# Side-chain swaps in a minibinder against a MarR-type protein

The site on this HTH marR-type domain-containing protein from Hyphomicrobiales poses a mixed chemical problem. Along one helix, leucines lie among lysine, arginine, aspartate and amide side chains, so a binder must cover nonpolar surface without stranding polar groups away from water or a partner.

Target sequence: MTARQKAETRFWLQVLNVNKLIYGDLNSALNDHFGLSVAKFDVLAQLHRHPEGVPMGELSRSLKVSNGNVSGLVSRLRKDGLVDRLATKADRRSFRASLTEKGRKVFEEAIKLHRQVVSEKLQNVSLSDIDAVTSGLRAMSMKTRSGVEEEVNA

Starting binder: MEEEEDRIVDLVLAKFLEIDEIAQSRLEGGESFADERLRREFESFARRYISLIDDRELRRDMEDYARSNLRFFRRIERDEARAARRRRQ

Computed backbone of the complex, before any changes:
């Protein structure tokens, strides 16, 4: 591996590591206080943003989760009384999911815990470091969408 | 030499991706991820192969990520044990 390739690998490992550390704490806290996985929380969050409900296909795409896994998550959330699911006449494979009143209340409390966990995990990181990393990641996201320019200048 | 190290690096990265995919698939399915055998096999793999990487900074970052995965496994095991205990009360 070249020095550049090693640096790219180390960068990717740091992205994965930070994500794993935060995800682990989020999953444990949400499970302990609400019986929620991060995946279930993400479904609730998406539905909270759309009071009219979200078609299951759109939910799968937005969360980057397979249709089968989304259906399973929604089914379990329905059993918990947090989500309703309605079939549509236009497409029997296209269901609409929405929060129940209980689901809304649970999410509004769960998002407070979510913020607290993230803040606690990052409490020893300076704001200037957070801003620098955010800026770098944002710039990288823009360049990977433009790919061709990176290859020319590398 | 350097080709052997590159093969080991690729092997470790592939294992990390496999473990992350398994974990994500099980958690998204709403089923328990607790799998002590998978955790022990991953731990043994990581201990055996990561130590063979000569580049200190790369080895350290791989060790850190492996430890984060092992902590994640243990947290899930602990959380499931707590949930089972609450249901009995």
């Amino acid at each position: 591996m070249t020095a550049r390739q090693k640096a790219e690998t180390r960068f990717w490992l740091q992205v994965l590591n930070v994500n794993k550390l935060i995800y682990g704490d989020l999953n444990s806290a949400l499970n302990d206080h609400f019986g929620l996985s991060v995946a279930k929380f993400d479904v609730l969050a998406q539905l909270h943003r759309h009071p009219e409900g979200v078609p299951m296909g759109e939910l799968s795409r937005s969360l980057k989760v397979s249709n089968g896994n989304v259906s399973g998550l929604v089914s379990r959330l329905r059993k918990d009384g947090l989500v309703d699911r309605l079939a549509t006449k236009a497409d029997r494979r296209s269901f609409r999911a929405s929060l129940t009143e209980k689901g809304r209340k649970v999410f509004e409390e769960a998002i407070k815990l979510h913020r607290q966990v993230v803040s606690e995990k990052l409490q020893n990181v300076s704001l200037s470091d957070i801003d620098a990393v955010t800026s770098g990641l944002r710039a990288m996201s823009m360049k990977t969408r433009s790919g061709v320019e990176e290859e020319v200048n590398a | 030499m350097e080709e052997e190290e590159d093969r080991i690096v690729d092997l470790v990265l592939a294992k990390f991706l496999e473990i992350d995919e398994i974990a994500q698939s099980r958690l998204e399915g709403g089923e328990s991820f607790a799998d002590e055998r998978l955790r022990r096999e991953f731990e043994s793999f990581a201990r055996r192969y990561i130590s063979l990487i000569d580049d200190r900074e790369l080895r350290r970052d791989m060790e850190d990520y492996a430890r984060s995965n092992l902590r994640f496994f243990r947290r899930i095991e602990r959380d499931e044990a707590r949930a089972a205990r609450r249901r009995r009360q």

All structures and binding outcomes here are computed, and none comes from an experiment. Each variant carries swaps in the binder and is compared with the template, the best design up to that point.

## Tyrosine in place of Leu58

Leu58, on the binder's third helix, rests against target Thr9 and Arg10. Once tyrosine is introduced, the design becomes a far weaker binder in the prediction, and the template stands. The ring keeps both contacts and adds target Met1 and Lys6. Touching more residues is evidently not enough, and a bulky aromatic group may fit this space poorly.

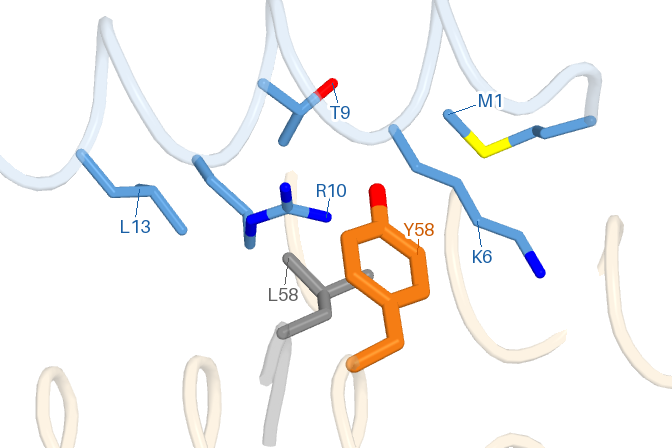
Tyrosine in place of Leu58 near target Met1, Lys6, Thr9 and Arg10, with the old side chain gray, the new one orange and target residues blue. Dashes in these pictures mark polar contacts in a single prediction; the text goes by what most predictions agree on, which may be fewer bonds.

## Serine in place of Met1, proline in place of Glu2

Neither of the binder's first two residues touches the target steadily. In this model, serine and proline appear to leave the binder better at binding, and the variant becomes the template. The new residues form no lasting contacts either, so the interface does not explain the gain. Serine followed by proline often starts a helix well, which may help here.

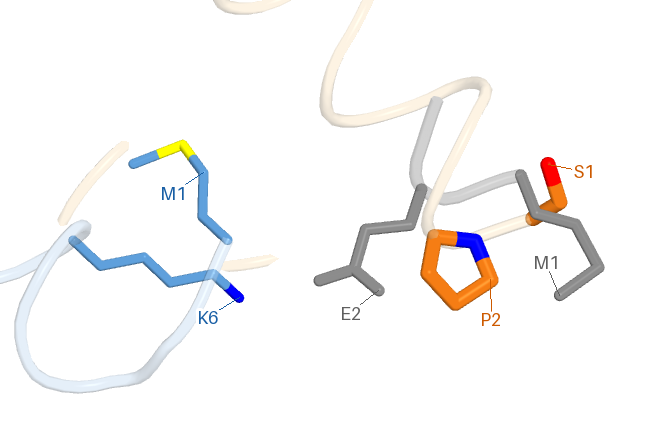
Serine and proline in place of binder Met1 and Glu2, with target Met1 and Lys6.

## Glutamine in place of Glu57

Binder Glu57 forms a salt bridge with target Arg10. When glutamine is introduced, the predicted complex is essentially no different, and the swap is not kept. Glutamine still lies against Arg10 but carries no charge, which suggests that this salt bridge contributes little.

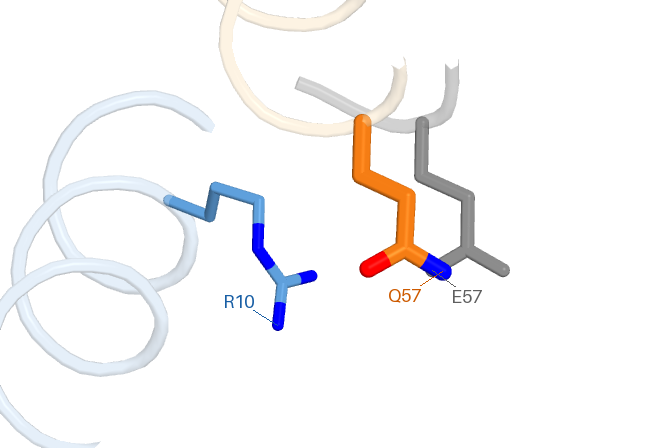
Glutamine in place of Glu57, beside target Arg10.

## Isoleucine in place of Leu58

The template's Leu58 contacts target Thr9 and Arg10. The verdict on isoleucine is improved predicted binding, and the swap is carried forward. Ile58 meets target Lys6 and Arg10, while among shifts elsewhere binder Glu28 gains a backbone hydrogen bond to target Arg76. Isoleucine has leucine's size but branches nearer the backbone, so the benefit probably comes from shape.

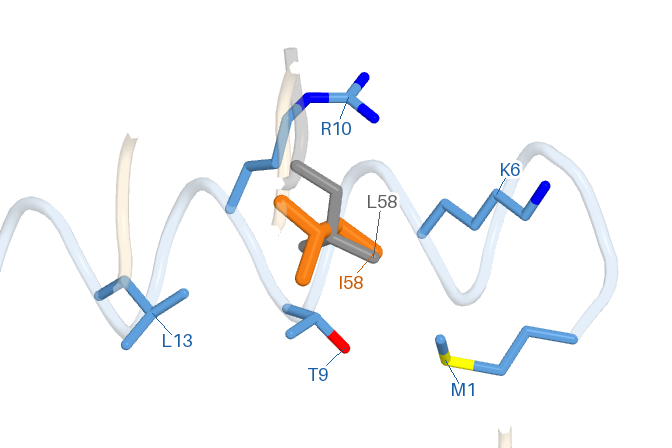
Isoleucine in place of Leu58, with target Met1, Lys6, Thr9, Arg10 and Leu13.

## Leucine in place of Asp20, serine in place of Arg75

Binder Asp20 and Arg75 form salt bridges with target Lys20 and Asp25, respectively. With leucine and serine, the binder is expected to bind far less avidly, and both are discarded. The variant cannot be placed reliably on the target, so its contacts are unknown. Losing the charge pairs is a plausible cause, although the two swaps cannot be separated.

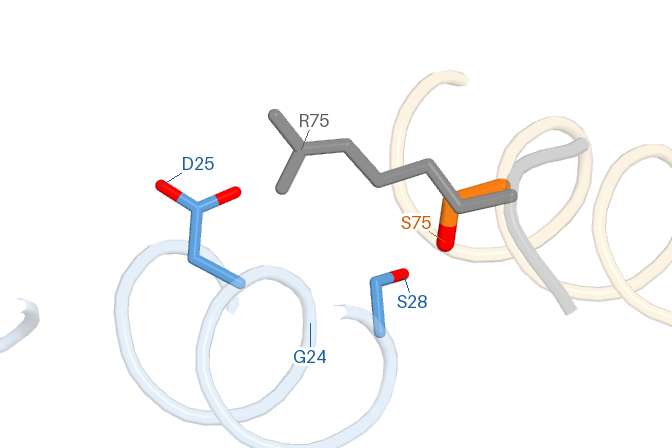
Serine in place of Arg75, with target Gly24, Asp25 and Ser28.

## Tryptophan in place of Ile58

Binder Ile58 sits against target Lys6 and Arg10. Once tryptophan is introduced, the design becomes a much weaker binder in the model, so isoleucine stays. The indole touches target Met1, Lys6 and Thr9, while binder Val9 loses target Met1 and binder Phe16 loses target Leu13. As with tyrosine, a large ring seems ill suited here, and it may displace neighboring packing.

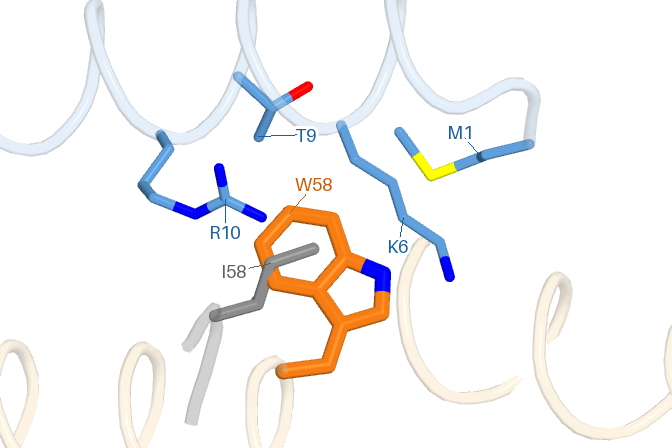
Tryptophan in place of Ile58, among target Met1, Lys6, Thr9 and Arg10.

## Histidine in place of Leu13, tryptophan in place of Asp20

Binder Leu13 touches the target's own Leu13, and binder Asp20 pairs with target Lys20. In this model, histidine and tryptophan appear to leave the binder far worse at binding, and the template is unchanged. No dependable bound structure emerges. A polar ring in a nonpolar patch, a bulky replacement for a salt bridge, or both could be responsible.

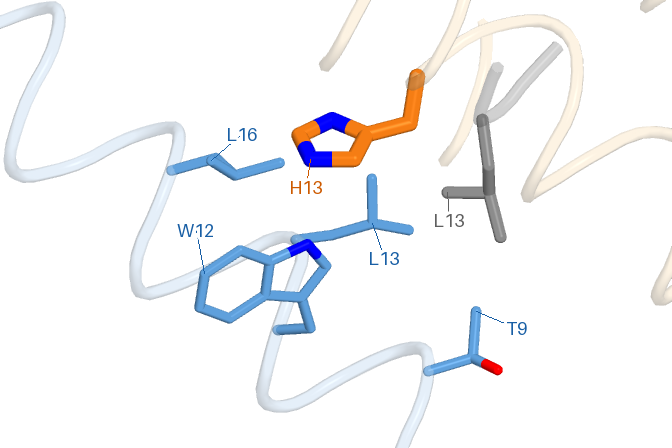
Histidine in place of binder Leu13, overlaid on the template's pose, with target Thr9, Trp12, Leu13 and Leu16.

## Serine in place of Glu28

Binder Glu28 lies against target Val65 and Asn69, hydrogen-bonds to the latter, and makes a backbone hydrogen bond to target Arg76. When serine is introduced, the computed complex is weaker, and the swap is dropped. Serine retains the Val65 contact and the Asn69 hydrogen bond but loses the rest, perhaps because it is too short to fill the space.

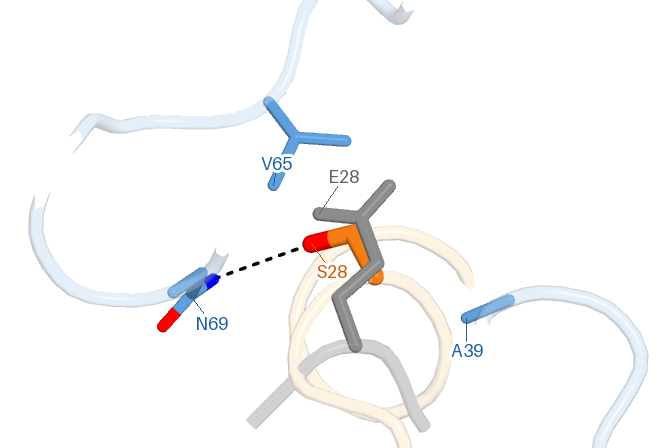
Serine in place of Glu28, near target Ala39, Val65 and Asn69.

## Aspartate in place of Glu57

The template's Glu57 still pairs with target Arg10. The verdict on aspartate is essentially unchanged predicted binding, so glutamate remains. The shorter acid keeps the salt bridge and also rests against Arg10. Taken with the glutamine variant, this implies that neither length nor charge matters much here.

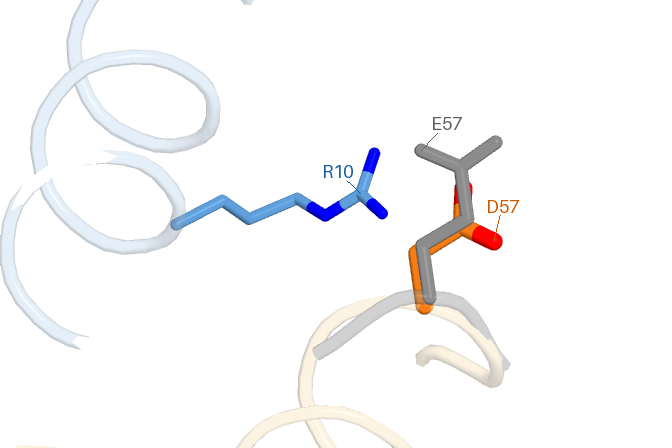
Aspartate in place of Glu57, beside target Arg10.

## Glycine in place of Glu57, leucine in place of Arg75

Binder Glu57 and Arg75 form salt bridges with target Arg10 and Asp25, respectively. With glycine and leucine, the binder may well bind more avidly, as modelled, and both swaps enter the template. Gly57 only grazes Arg10, and Leu75 only brushes target Gly24, Asp25 and Ser28. However, binder Arg71 now pairs with Asp25, and binder Ser68 meets target Lys20. The gain may come from this rearrangement, and neither swap can be credited alone.

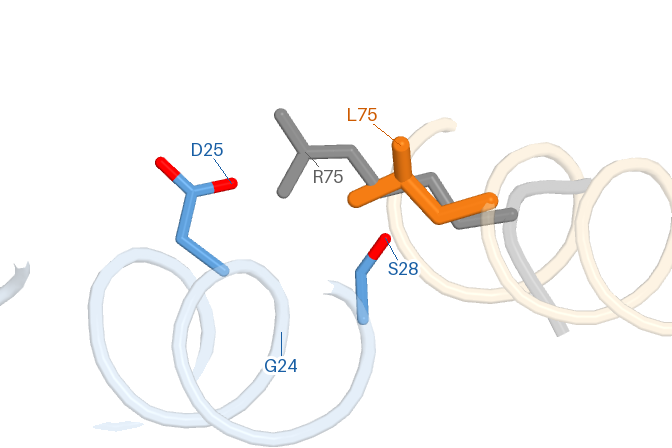
Leucine in place of Arg75, with target Gly24, Asp25 and Ser28.

## Serine in place of Asp61, glutamate in place of Tyr65

Binder Asp61 pairs with target Arg10, touches target Leu13 and hydrogen-bonds to target Gln14. Binder Tyr65 covers target Leu16, Asn17 and Lys20. Once serine and glutamate are introduced, predicted binding becomes far weaker, and neither is kept. Ser61 retains only the leucine contact, while Glu65 bonds to the Asn17 backbone but loses Lys20. Both the missing polar links and the missing ring could contribute.

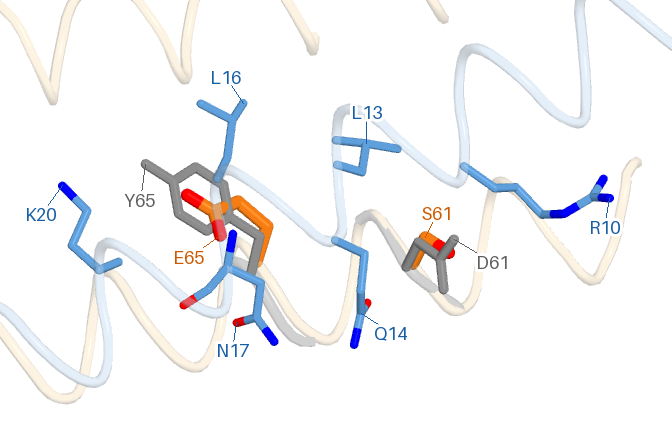
Serine and glutamate in place of Asp61 and Tyr65, with target Arg10, Leu13, Gln14, Leu16, Asn17 and Lys20.

## Glutamine in place of Ser25, valine in place of Glu28

Binder Ser25 has no stable target partner, whereas Glu28 engages target Val65, Asn69 and Arg76. In this model, glutamine and valine appear to leave the binder no better or worse, and the template stands. Gln25 also lacks a partner. Val28 gives up the hydrogen bond to target Asn69 but preserves the packing and the backbone bond. Set beside serine, this suggests that filling the space matters more than side-chain polarity.

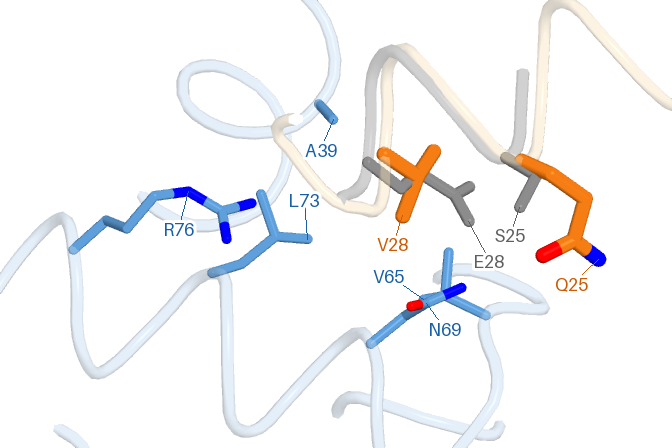
Glutamine and valine in place of Ser25 and Glu28, with target Val65, Asn69, Leu73 and Arg76.

## Tryptophan in place of Tyr65, glutamine in place of Arg71

Binder Tyr65 lies across target Leu16, Asn17 and Lys20, and binder Arg71 pairs with target Asp25 near the like charge of target Lys121. When tryptophan and glutamine are introduced, the modelled complex is far weaker, and the variant is set aside. Trp65 trades Lys20 for target Leu13, Gln71 holds no steady contact, and binder Phe16 loses that leucine. Either the shifted ring or the broken salt bridge may account for the decline.

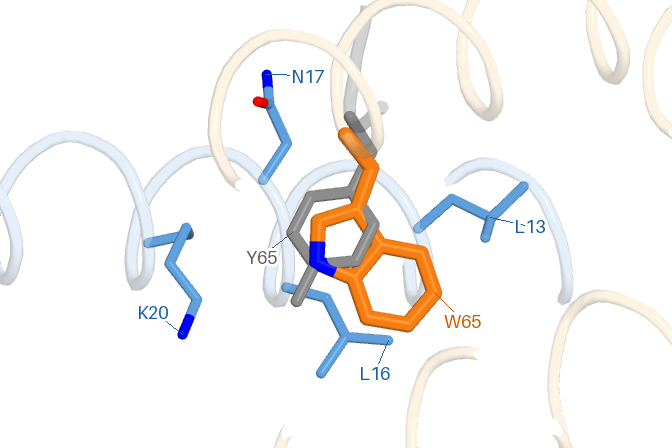
Tryptophan in place of Tyr65, with target Leu13, Leu16, Asn17 and Lys20.

## Glutamate in place of Pro2, methionine in place of Leu13

Binder Pro2 makes no lasting contact, while binder Leu13 touches target Thr9 and Leu13. The verdict on glutamate and methionine is about the same predicted binding, and they are not adopted. Glu2 skims target Met1, and Met13 keeps the leucine contact. A flexible nonpolar side chain seems an adequate substitute at position 13.

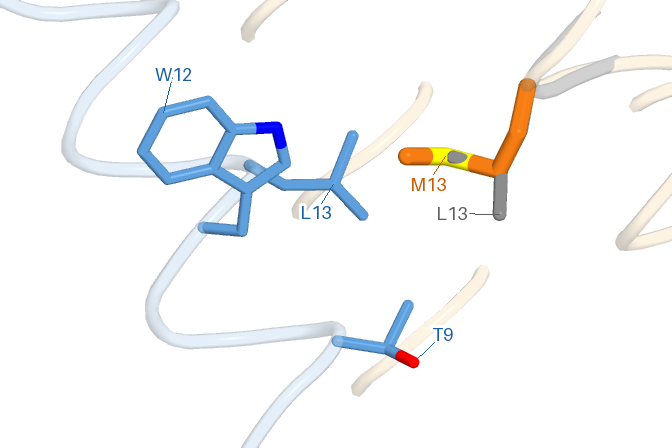
Methionine in place of binder Leu13, near target Thr9, Trp12 and Leu13.

## Leucine in place of Phe16, glutamate in place of Asp61

Binder Phe16 and Asp61 both touch target Leu13, and Asp61 also bonds to target Arg10 and Gln14. With leucine and glutamate, the binder is predicted to bind far less avidly, so the template is retained. Binder Leu16 has no steady contact, and Glu61 keeps target Leu13 and Gln14 but loses the salt bridge. Both swaps preserve chemical class, which points to reach and geometry as the likely problem.

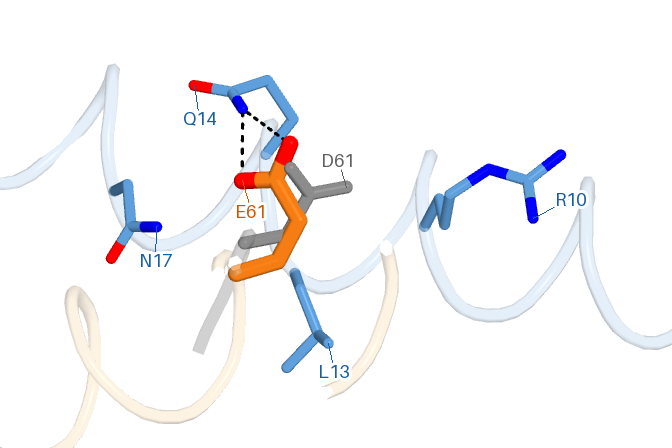
Glutamate in place of Asp61, with target Arg10, Leu13, Gln14 and Asn17.

## Histidine in place of Ile58, tyrosine in place of Phe72

In this template, Ile58 contacts target Met1, Lys6, Thr9 and Arg10, and Phe72 rests on target Lys20, Tyr23 and Gly24. Once histidine and tyrosine are introduced, computed binding becomes far weaker, and both are rejected. The bound arrangement is too uncertain to interpret. The result fits the poor showing of other rings at position 58, but the added hydroxyl at 72 may also matter.

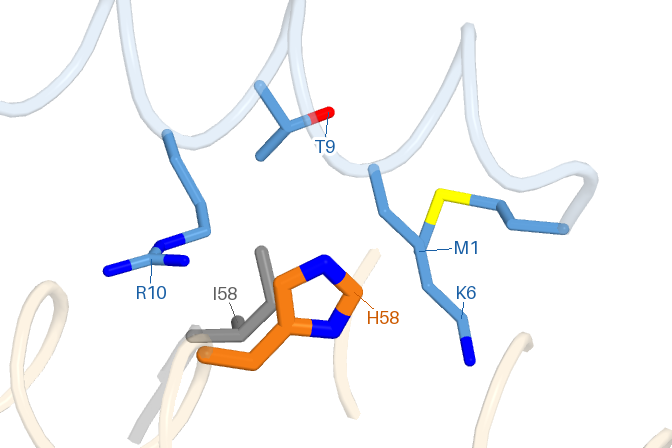
Histidine in place of Ile58, with target Met1, Lys6, Thr9 and Arg10.

## Glutamate in place of Pro2

Binder Pro2, which has no regular target partner, is here swapped alone. In this model, glutamate appears to leave the binder no better or worse at binding, and proline stays. Glu2 hydrogen-bonds to the backbone of target Met1 without evident benefit. Proline thus seems dispensable in this template, despite its presence in an earlier favorable pair.

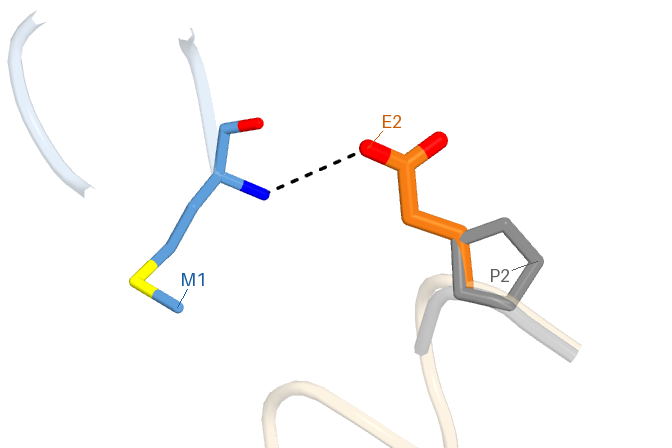
Glutamate in place of Pro2, beside target Met1.

## Glutamine in place of Phe16, alanine in place of Asp79

Binder Phe16 touches target Leu13, and binder Asp79 hydrogen-bonds to target Ser28. When glutamine and alanine are introduced, the predicted complex is far weaker, and the template holds. Neither new residue keeps a steady contact, and binder Glu28 loses target Val65 and Asn69, hinting that the first helix shifts. Both variants lacking Phe16 fare badly, which implicates its ring, although each carries a second swap.

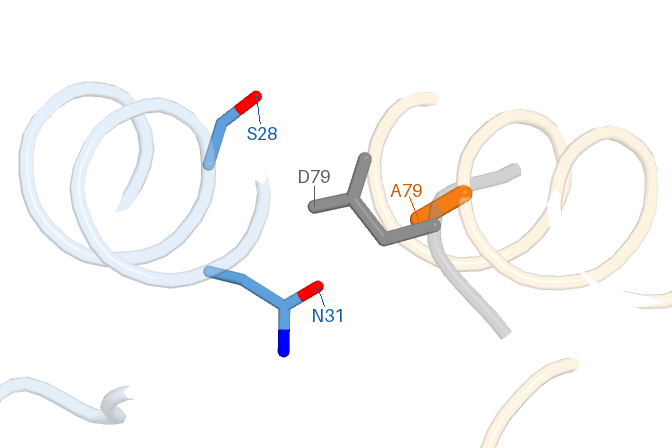
Alanine in place of Asp79, near target Ser28 and Asn31.

## The resulting design and what the target favors

Best design overall: SPEEEDRIVDLVLAKFLEIDEIAQSRLEGGESFADERLRREFESFARRYISLIDDRGIRRDMEDYARSNLRFFRLIERDEARAARRRRQ

It carries serine in place of Met1, proline in place of Glu2, glycine in place of Glu57, isoleucine in place of Leu58 and leucine in place of Arg75. Its predicted binding is far better than that of the starting design, and its interface is modelled with confidence.

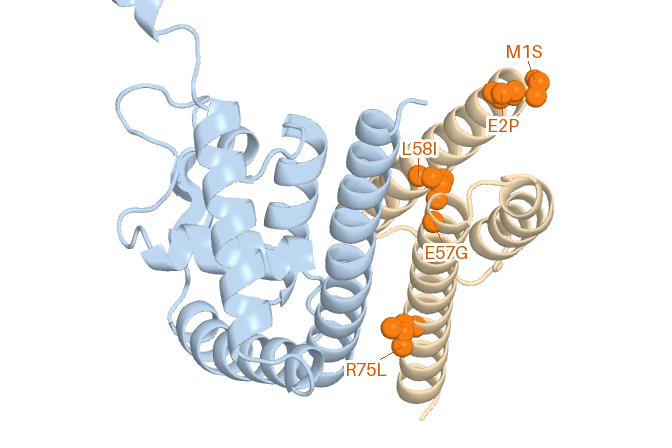
The whole final complex, with the target pale blue, the binder pale orange and side chains that differ from the start as orange spheres.

The predictions favor a binder whose first and third helices cover the target's Leu13 and its neighbors with nonpolar side chains. The clearest preference is at binder position 58, where isoleucine outperforms leucine and large rings fare much worse. Paired swaps suggest, less directly, leucine or methionine at 13, phenylalanine at 16 and 72, and tyrosine at 65.

Around this core, the favored design pairs binder Asp20 with target Lys20, binder Asp61 with target Arg10, and binder Arg71 with target Asp25, although none of these pairs is tested alone. Binder position 28 appears to need enough bulk to meet target Val65 and Asn69, whereas positions 2 and 57 are tolerant. The predictions argue against aromatic residues at 58, serine at 28, and combinations that disturb Asp20, Phe16, Asp61 or Tyr65 of the binder, even when the swaps look conservative.